Target, a bacterial ester cyclase: MTINEMKRLARQSLELWSSESSGRAEDVFAPDYLNHQEPAAAGGTKGVNLDGWKGIVAECHTAFSDFDVTILTQIAEGDMVATRWQFGATQTGEYLGHPPSGKRATWTGIQIDRFADGKISESWVDWDKYRLFKDLDFLD

Starting binder, a nanobody: QLQLVESGGGLVQAGGSMRLSCAASGTDNLFAAGWHRQAPGKQRELVAKILFGHISYDDSVKGRFTISRDNTKNTVYLQMNSLKVEDTAVYYCAASDSQSLFTLYWGQGTQVTVSS

A model of the two together, with the target as the first chain:
Amino acid sequence: MTINEMKRLARQSLELWSSESSGRAEDVFAPDYLNHQEPAAAGGTKGVNLDGWKGIVAECHTAFSDFDVTILTQIAEGDMVATRWQFGATQTGEYLGHPPSGKRATWTGIQIDRFADGKISESWVDWDKYRLFKDLDFLD
Amino acid sequence: QLQLVESGGGLVQAGGSMRLSCAASGTDNLFAAGWHRQAPGKQRELVAKILFGHISYDDSVKGRFTISRDNTKNTVYLQMNSLKVEDTAVYYCAASDSQSLFTLYWGQGTQVTVSS
């Protein structure tokens, strides 16, 4: 798998968050995909599988509309790609117990993807929660 | 998984005080902790929250209610003073851990009844 193909799939994985997305998760993620974003329960498996990831995206779209994804920077080494991204979205639904605000937030993060067998096999994500909550006025 | 258990509810006369407790288990990284309430026939509403160390209150409870957190006990509190009949509701603790973007966990609720 070339570096350019890995970078393209990494971008596609993030673009699946967009409100305008028509892509399929199965085209970019392995069936045994693991997202390390969620900490494991006591004694359990860390992270979420592909169905869990799809559920998180779906729940995101119940809280946010006009979801935009921008790819900022990509680097690759070996079987891994790091992608710096920017999300923008408008809170049109309930989020973390807060009623819809109609406010738009813009925040950034980094996703690191490992590739196996031509697809993303696992990801690590870190992102700016503080910026999201500040833009939504959750911190006042 | 993060689990939340409320306690401390019950019957109290108007003008009285009550302290609610919310014990968390399944994580030591509590995030977005807050209290919500649902009065009969009404929608659930946010009462108080702690987020990144910032505390905020609904206008109807400002100056009467105090949210606090004891990190050593992984417990969130709601001190309710000068209680009014209008404060009668089921009170729910809600929180997430530091890694969750959209998952908010809820307790089962504790009834607070303020009698005149």

The site combines target helices bearing Ile56, Cys60 and Phe133, a strand bearing Trp127, and loops including Tyr95 to His98 and Phe138 to Leu139. The nanobody meets it mainly through its CDR2 and CDR3 loops. Residues are numbered sequentially along each chain, not by an antibody scheme. All structures and effects of substitutions are computed predictions, not measurements.

## Trial 1: F102R

Q: The binder's Phe102, in CDR3, sits against target Ile56, Cys60, Phe64 and Tyr95. Would F102R make the complex more or less stable?

A: Far less stable, by prediction, so Phe102 stays. The variant cannot be placed reliably, probably because a charged side chain is costly to bury in this largely nonpolar pocket.

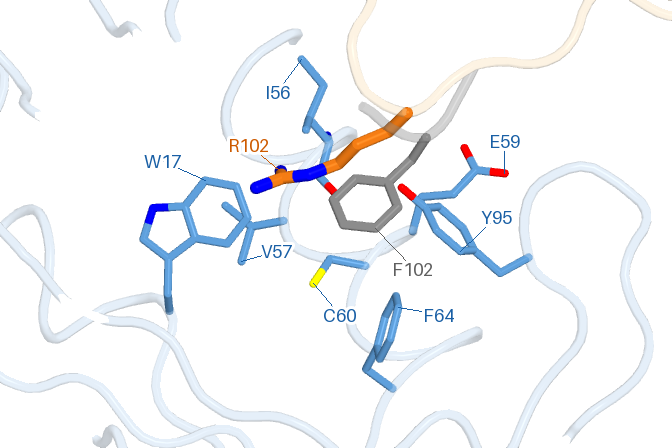
F102R laid onto the earlier pose, with the old side chain gray, the new one orange and target residues, including Ile56, Phe64 and Tyr95, blue. These views use one predicted model apiece and draw its polar contacts as dashes; only those that persist from model to model count as bonds in the text.

## Trial 2: L51F

Q: Leu51, in CDR2, touches target Phe133, Phe138 and Leu139. True or false: L51F would favor binding.

A: False; predicted binding weakens, and Leu51 is kept. No dependable pose emerges. Phenylalanine is also hydrophobic, so its size or shape may be the problem.

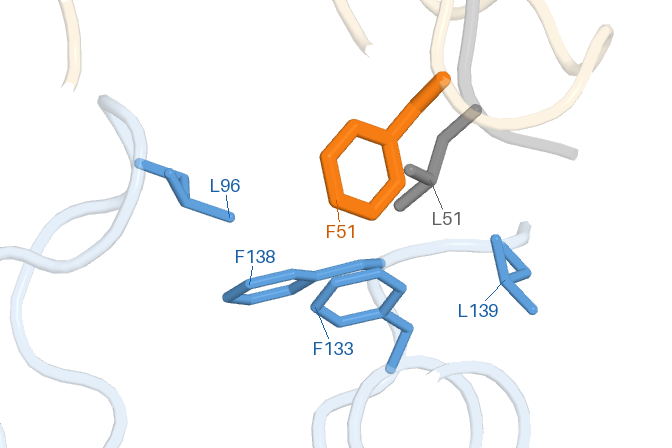
L51F beside target Phe133, Phe138 and Leu139.

## Trial 3: Q99F

Q: Gln99, in CDR3, rests on target Pro39. Does Q99F leave binding increased, decreased or unchanged?

A: About unchanged in the prediction, and the running best stands. The ring lies against target Gln37 and Glu38, apparently trading one loop contact for others of similar worth.

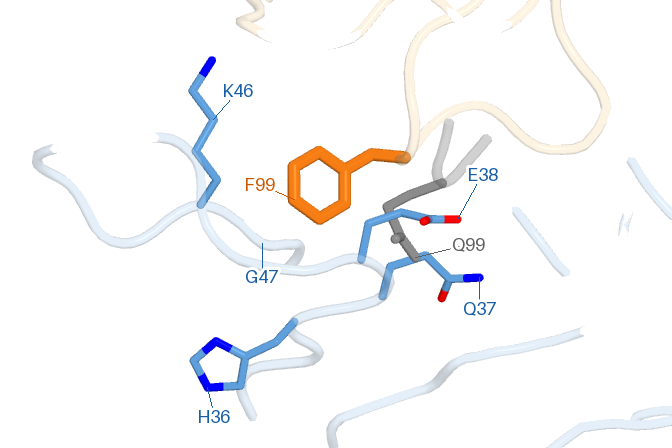
Q99F near target Gln37 and Glu38, with the old binder laid onto the new pose.

## Trial 4: S98D

Q: The backbone of Ser98, in CDR3, hydrogen-bonds to target Lys129. With S98D, would the complex be more or less stable?

A: About equally stable, as modelled, so Ser98 remains. Aspartate finds no lasting target contact, which suggests that an opposite charge near that lysine earns little without actually pairing.

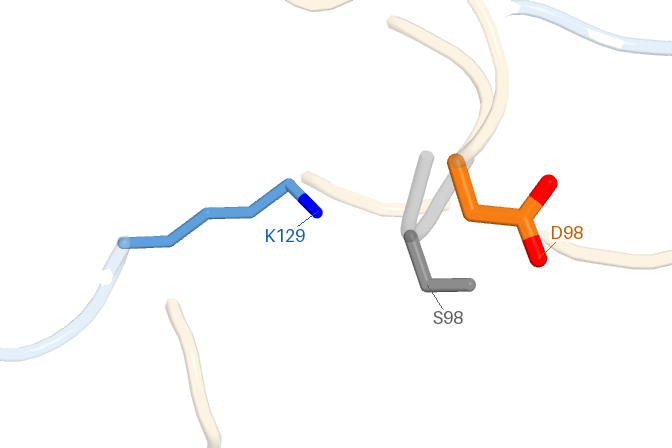
S98D with target Lys129.

## Trial 5: L101P

Q: Leu101, in CDR3, touches target Trp127, and its backbone hydrogen-bonds to target Tyr95. True or false: L101P would favor binding.

A: True; predicted binding improves, and L101P joins the running best. Proline keeps both interactions and adds target Ile56. The pose shifts, bringing binder Asp28, Ser98 and Phe102 against target Ala41, Glu38 and Trp17, respectively. Binder His54 and Ser98 lose their hydrogen bonds to target Leu139 and Lys129, and binder Gln99 leaves target Pro39. Proline restricts the backbone and may hold CDR3 in a shape that suits the pocket.

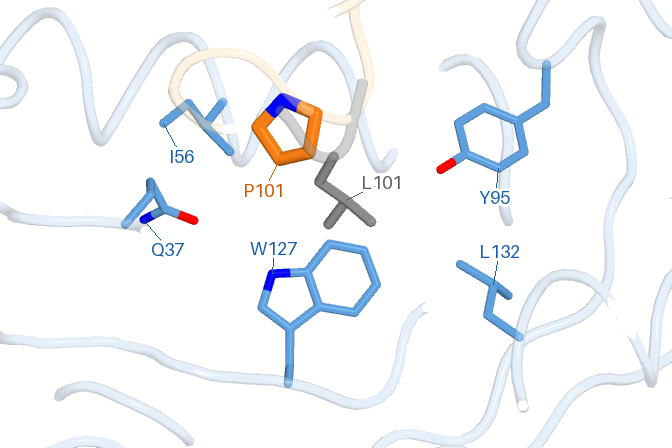
L101P among target Ile56, Tyr95 and Trp127.

## Trial 6: P101Y

Q: The binder's Pro101 now meets target Ile56 and Trp127, with its backbone bonded to Tyr95. Does P101Y increase binding, decrease it or leave it unchanged?

A: Predicted binding decreases sharply, so Pro101 stays. There is no trustworthy pose. Tyrosine removes the backbone restraint and may be too large for a space that accepts leucine or proline.

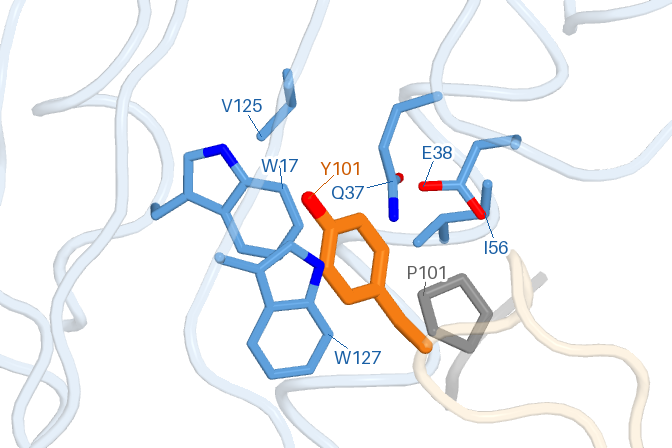
P101Y with target Trp17, Ile56 and Trp127.

## Trial 7: S98R

Q: In the running best, Ser98 touches and hydrogen-bonds to target Glu38. Would S98R give a more or less stable complex?

A: Less stable, as computed, and serine is retained. Arginine lies against target Glu38 and forms a salt bridge with it, but also approaches target Lys129. Repulsion between the positive charges may offset the bridge.

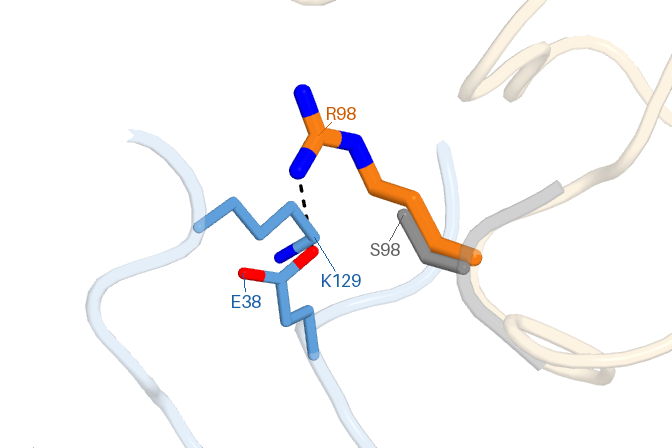
S98R with target Glu38 and Lys129.

## Trial 8: F102Y

Q: The binder's Phe102 is now surrounded by target Trp17, Ile56, Glu59, Cys60, Phe64 and Tyr95. True or false: F102Y would favor binding.

A: False; it is predicted to disfavor binding strongly and is dropped. The binder's placement becomes uncertain. Tyrosine adds only a hydroxyl, so the pocket probably lacks either room or a hydrogen-bond partner for it.

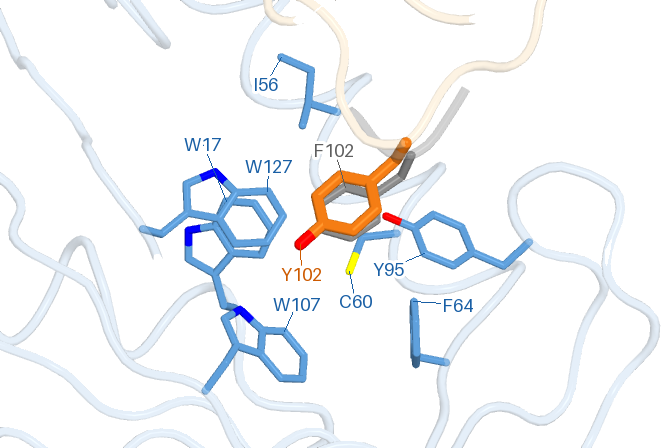
F102Y among target Trp17, Cys60, Phe64 and Tyr95.

## Trial 9: Q99H

Q: The binder's Gln99 only grazes target Gln37, Lys46, Gly47, Val48 and Ile56. Is binding increased, decreased or unchanged by Q99H?

A: Decreased, by prediction, so Gln99 stays. Histidine rests on target Gln37 and hydrogen-bonds to the backbone of target Thr45. These contacts do not explain the loss.

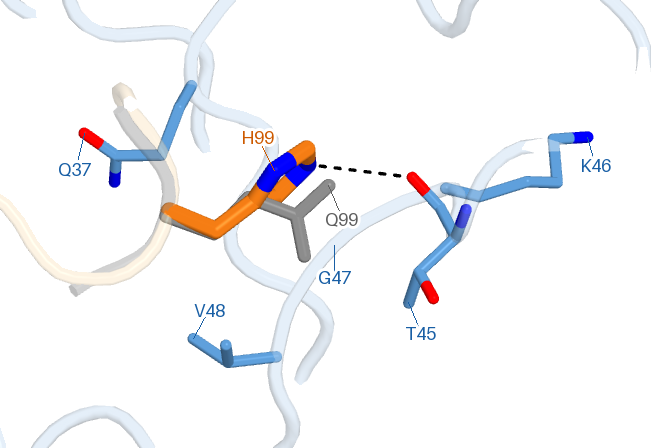
Q99H near target Gln37 and Thr45 to Val48.

## Trial 10: L51V

Q: The binder's Leu51 still lies against target Phe133, Phe138 and Leu139. If L51V goes in, is the complex more or less stable?

A: Much less stable in the prediction, and leucine remains. No reliable pose is found. Valine may be too short to reach the hydrophobic patch; together with L51F, this suggests a close fit to leucine's shape.

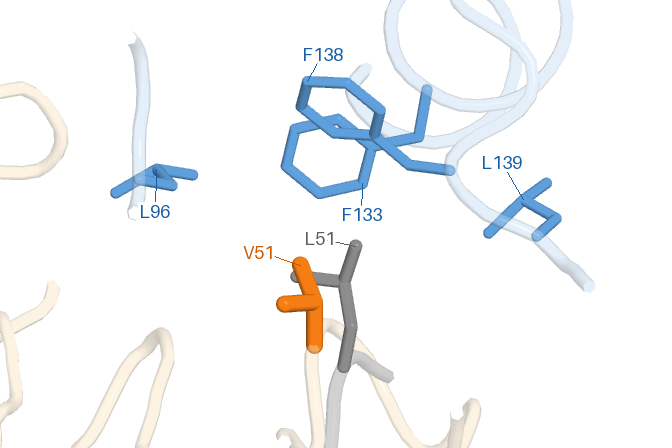
L51V beside target Phe133, Phe138 and Leu139.

## Trial 11: F52V

Q: Phe52, in CDR2, leans on the target helix at Lys129, Tyr130 and Phe133. True or false: F52V would favor binding.

A: False; expected binding is far weaker, and the running best is unaltered. The complex cannot be modelled with confidence. A short, branched valine probably leaves too much of the helix surface uncovered.

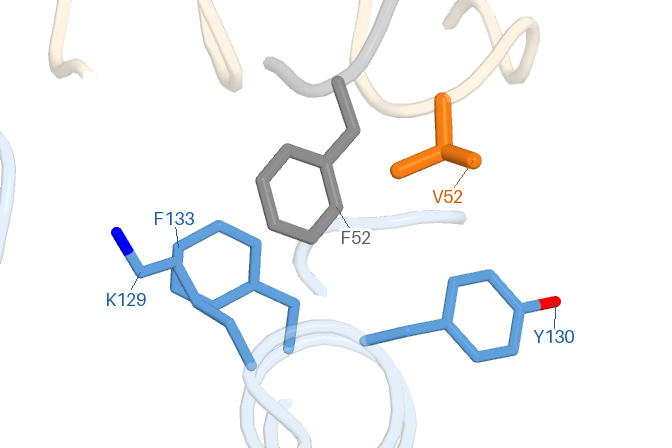
F52V with target Lys129, Tyr130 and Phe133.

## Trial 12: F102I

Q: The binder's Phe102 occupies the pocket lined by target Trp17, Ile56, Glu59, Cys60, Phe64 and Tyr95. Does F102I raise binding, lower it or leave it unchanged?

A: It greatly lowers predicted binding, so Phe102 is kept. The variant has no convincing pose. Hydrophobicity alone seems insufficient, as isoleucine lacks the ring's reach and flat face.

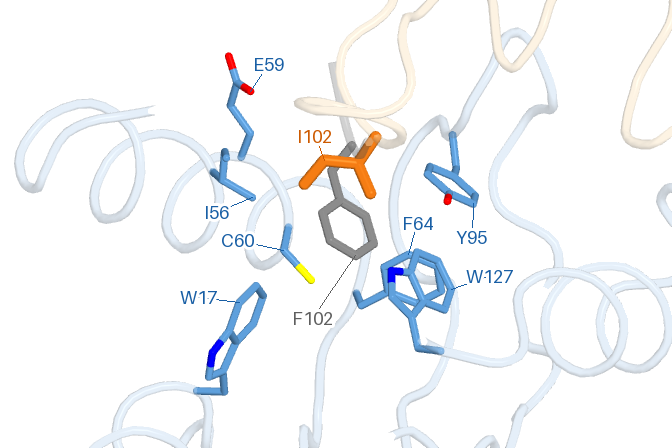
F102I among target Trp17, Ile56, Phe64 and Tyr95.

## Trial 13: F52L

Q: The binder's Phe52 contacts target Lys129, Tyr130 and Phe133. Would F52L make the complex more or less stable?

A: More stable, as modelled, and F52L enters the running best. Leucine touches the same residues, while binder Asp28 leaves target Ala41. The contacts alone do not explain the gain. Leucine may fit the helix more comfortably than a ring while keeping the reach that valine lacks.

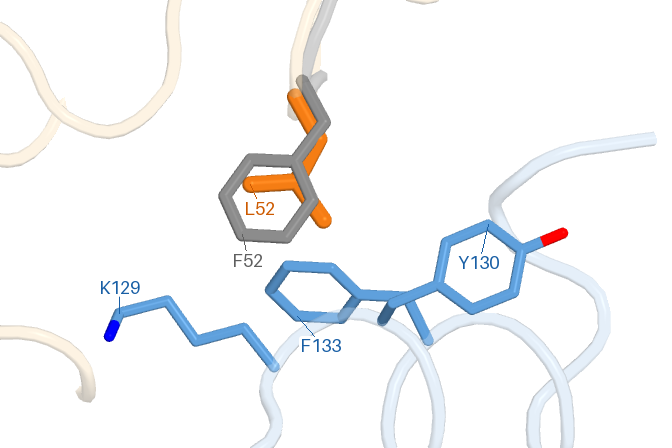
F52L with target Lys129, Tyr130 and Phe133.

## Trial 14: K49V

Q: Lys49, in CDR2, lies against target His98 and hydrogen-bonds to it and to the backbone of target Phe138. True or false: K49V would favor binding.

A: False; computed binding falls steeply, and Lys49 stays. No pose can be trusted. The likely cause is that valine's short, nonpolar side chain can make neither hydrogen bond.

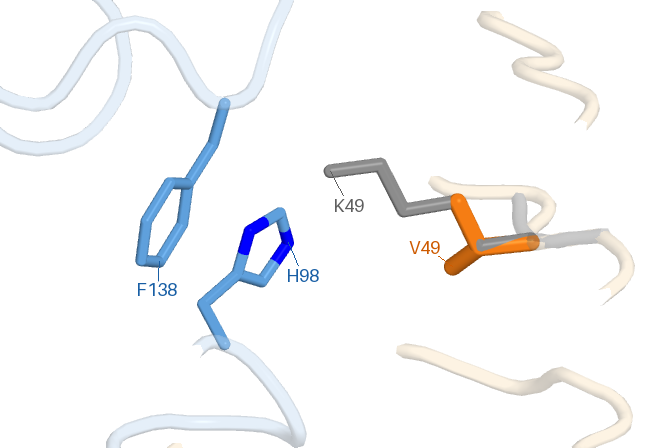
K49V laid onto the earlier pose, near target His98 and Phe138.

## Trial 15: L104W

Q: Leu104, in CDR3, touches target Leu96. Is binding increased, decreased or unchanged with L104W?

A: Greatly decreased, by prediction, so leucine is retained. The binder has no well-defined placement. Tryptophan's bulk may crowd the target loop where leucine fits.

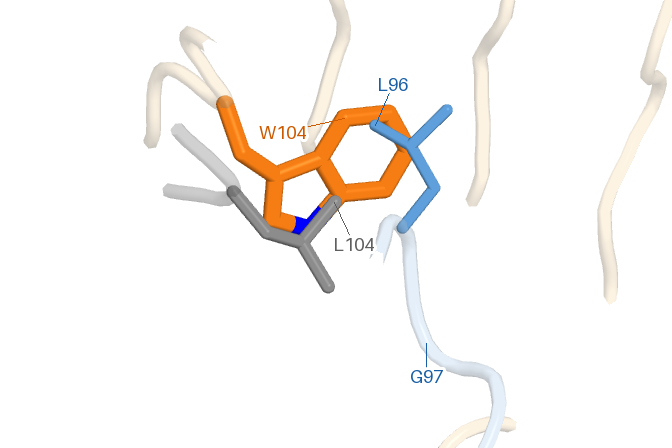
L104W beside target Leu96 and Gly97.

## Trial 16: S96A

Q: The binder's Ser96, in CDR3, only brushes the target's Leu96. With S96A, would the complex be more or less stable?

A: Far more stable, as computed, and S96A is carried forward. Alanine makes the same marginal contact, while binder Gln99 now rests against target Thr45. Direct contacts hardly explain so large a gain. Removing the hydroxyl may help the base of CDR3 settle into a favorable shape.

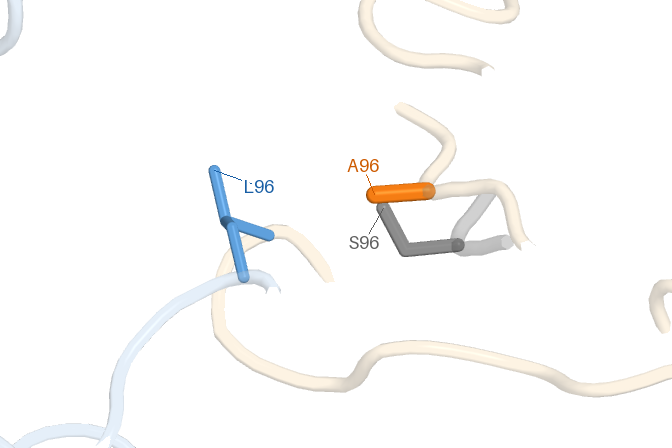
S96A with the target's Leu96.

## Trial 17: S98R

Q: With F52L and S96A in place, binder Ser98 still touches and hydrogen-bonds to target Glu38. True or false: S98R would favor binding in this setting.

A: False; predicted binding is about the same, so Ser98 stays. Arginine again forms a salt bridge with target Glu38 while sitting near target Lys129, and binder Gln99 gains contact with target Gln37. Attraction and repulsion may again compete, with a balance that depends on the rest of the binder.

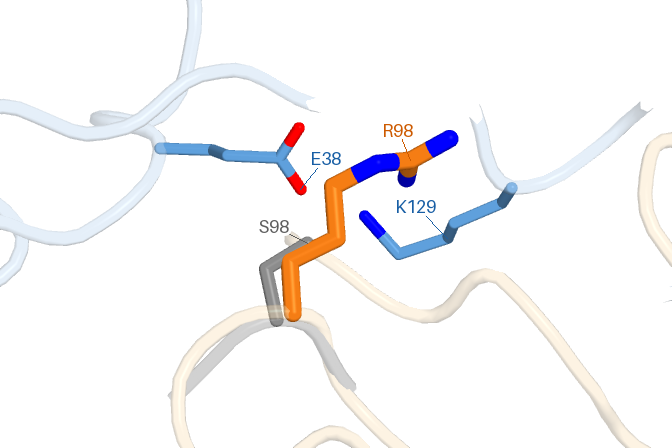
S98R beside target Glu38 and Lys129.

## Trial 18: L52F

Q: The binder's Leu52 covers target Lys129, Tyr130 and Phe133. Does restoring the ring with L52F increase binding, decrease it or leave it unchanged?

A: Predicted binding decreases, and Leu52 remains. Of those partners, phenylalanine keeps only Phe133. Binder Phe102 gains target Trp127, but binder Gln99 loses its hydrogen bond to the backbone of target Gly47. This supports the inference that leucine suits the helix better.

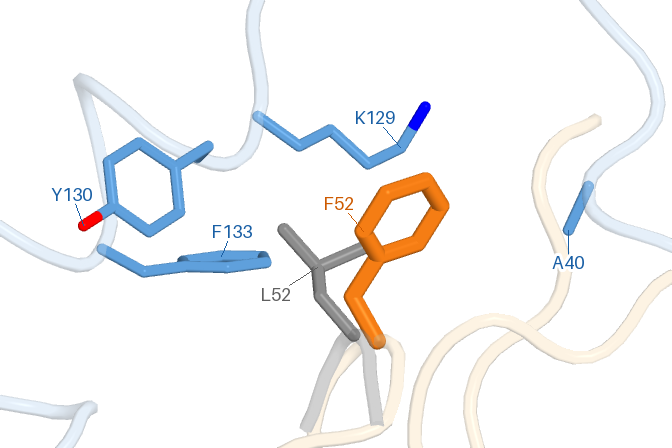
L52F with target Ala40, Lys129, Tyr130 and Phe133.

## The resulting design

The overall best comes from trial 16 and carries F52L, S96A and L101P. It is predicted to bind far better than the start, and its interface is modelled with confidence.

Its sequence: QLQLVESGGGLVQAGGSMRLSCAASGTDNLFAAGWHRQAPGKQRELVAKILLGHISYDDSVKGRFTISRDNTKNTVYLQMNSLKVEDTAVYYCAAADSQSPFTLYWGQGTQVTVSS

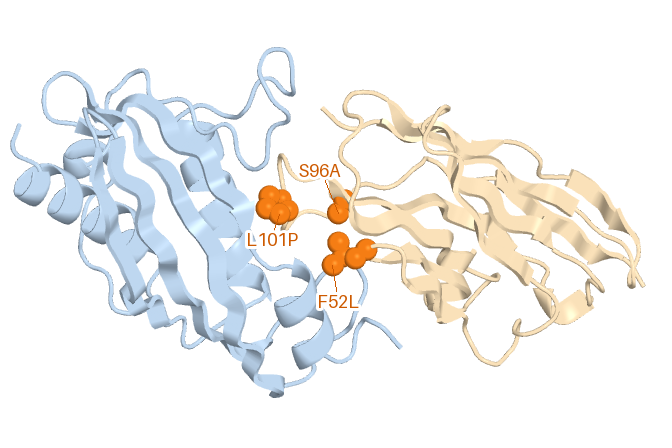
The whole final complex, with the target pale blue, the binder pale orange and the side chains changed by F52L, S96A and L101P as orange spheres.

## What this target wants

The predictions favor closely fitted hydrophobic side chains in two regions. In CDR3, Phe102 fills the pocket around target Trp17, Ile56, Cys60, Phe64 and Tyr95, where arginine, tyrosine and isoleucine all fare far worse. Beside it, the binder does best with proline at 101, leucine at 104 and alanine at 96, although that alanine scarcely meets the target. In CDR2, leucines at 51 and 52 cover the surface around target Phe133, and both outperform valine and phenylalanine.

Among the binder's polar residues, the predictions favor keeping Lys49, which bonds to target His98 and the Phe138 backbone. Binder Ser98 and Gln99 reach target Glu38, Thr45 and Gly47. They tolerate some substitutions, but none tried is an improvement, even with a new salt bridge.

For predicted binding, the changes to avoid in the binder are large rings at 101 or 104, shortening to valine at 49, 51 or 52, and any of the tested departures from phenylalanine at 102.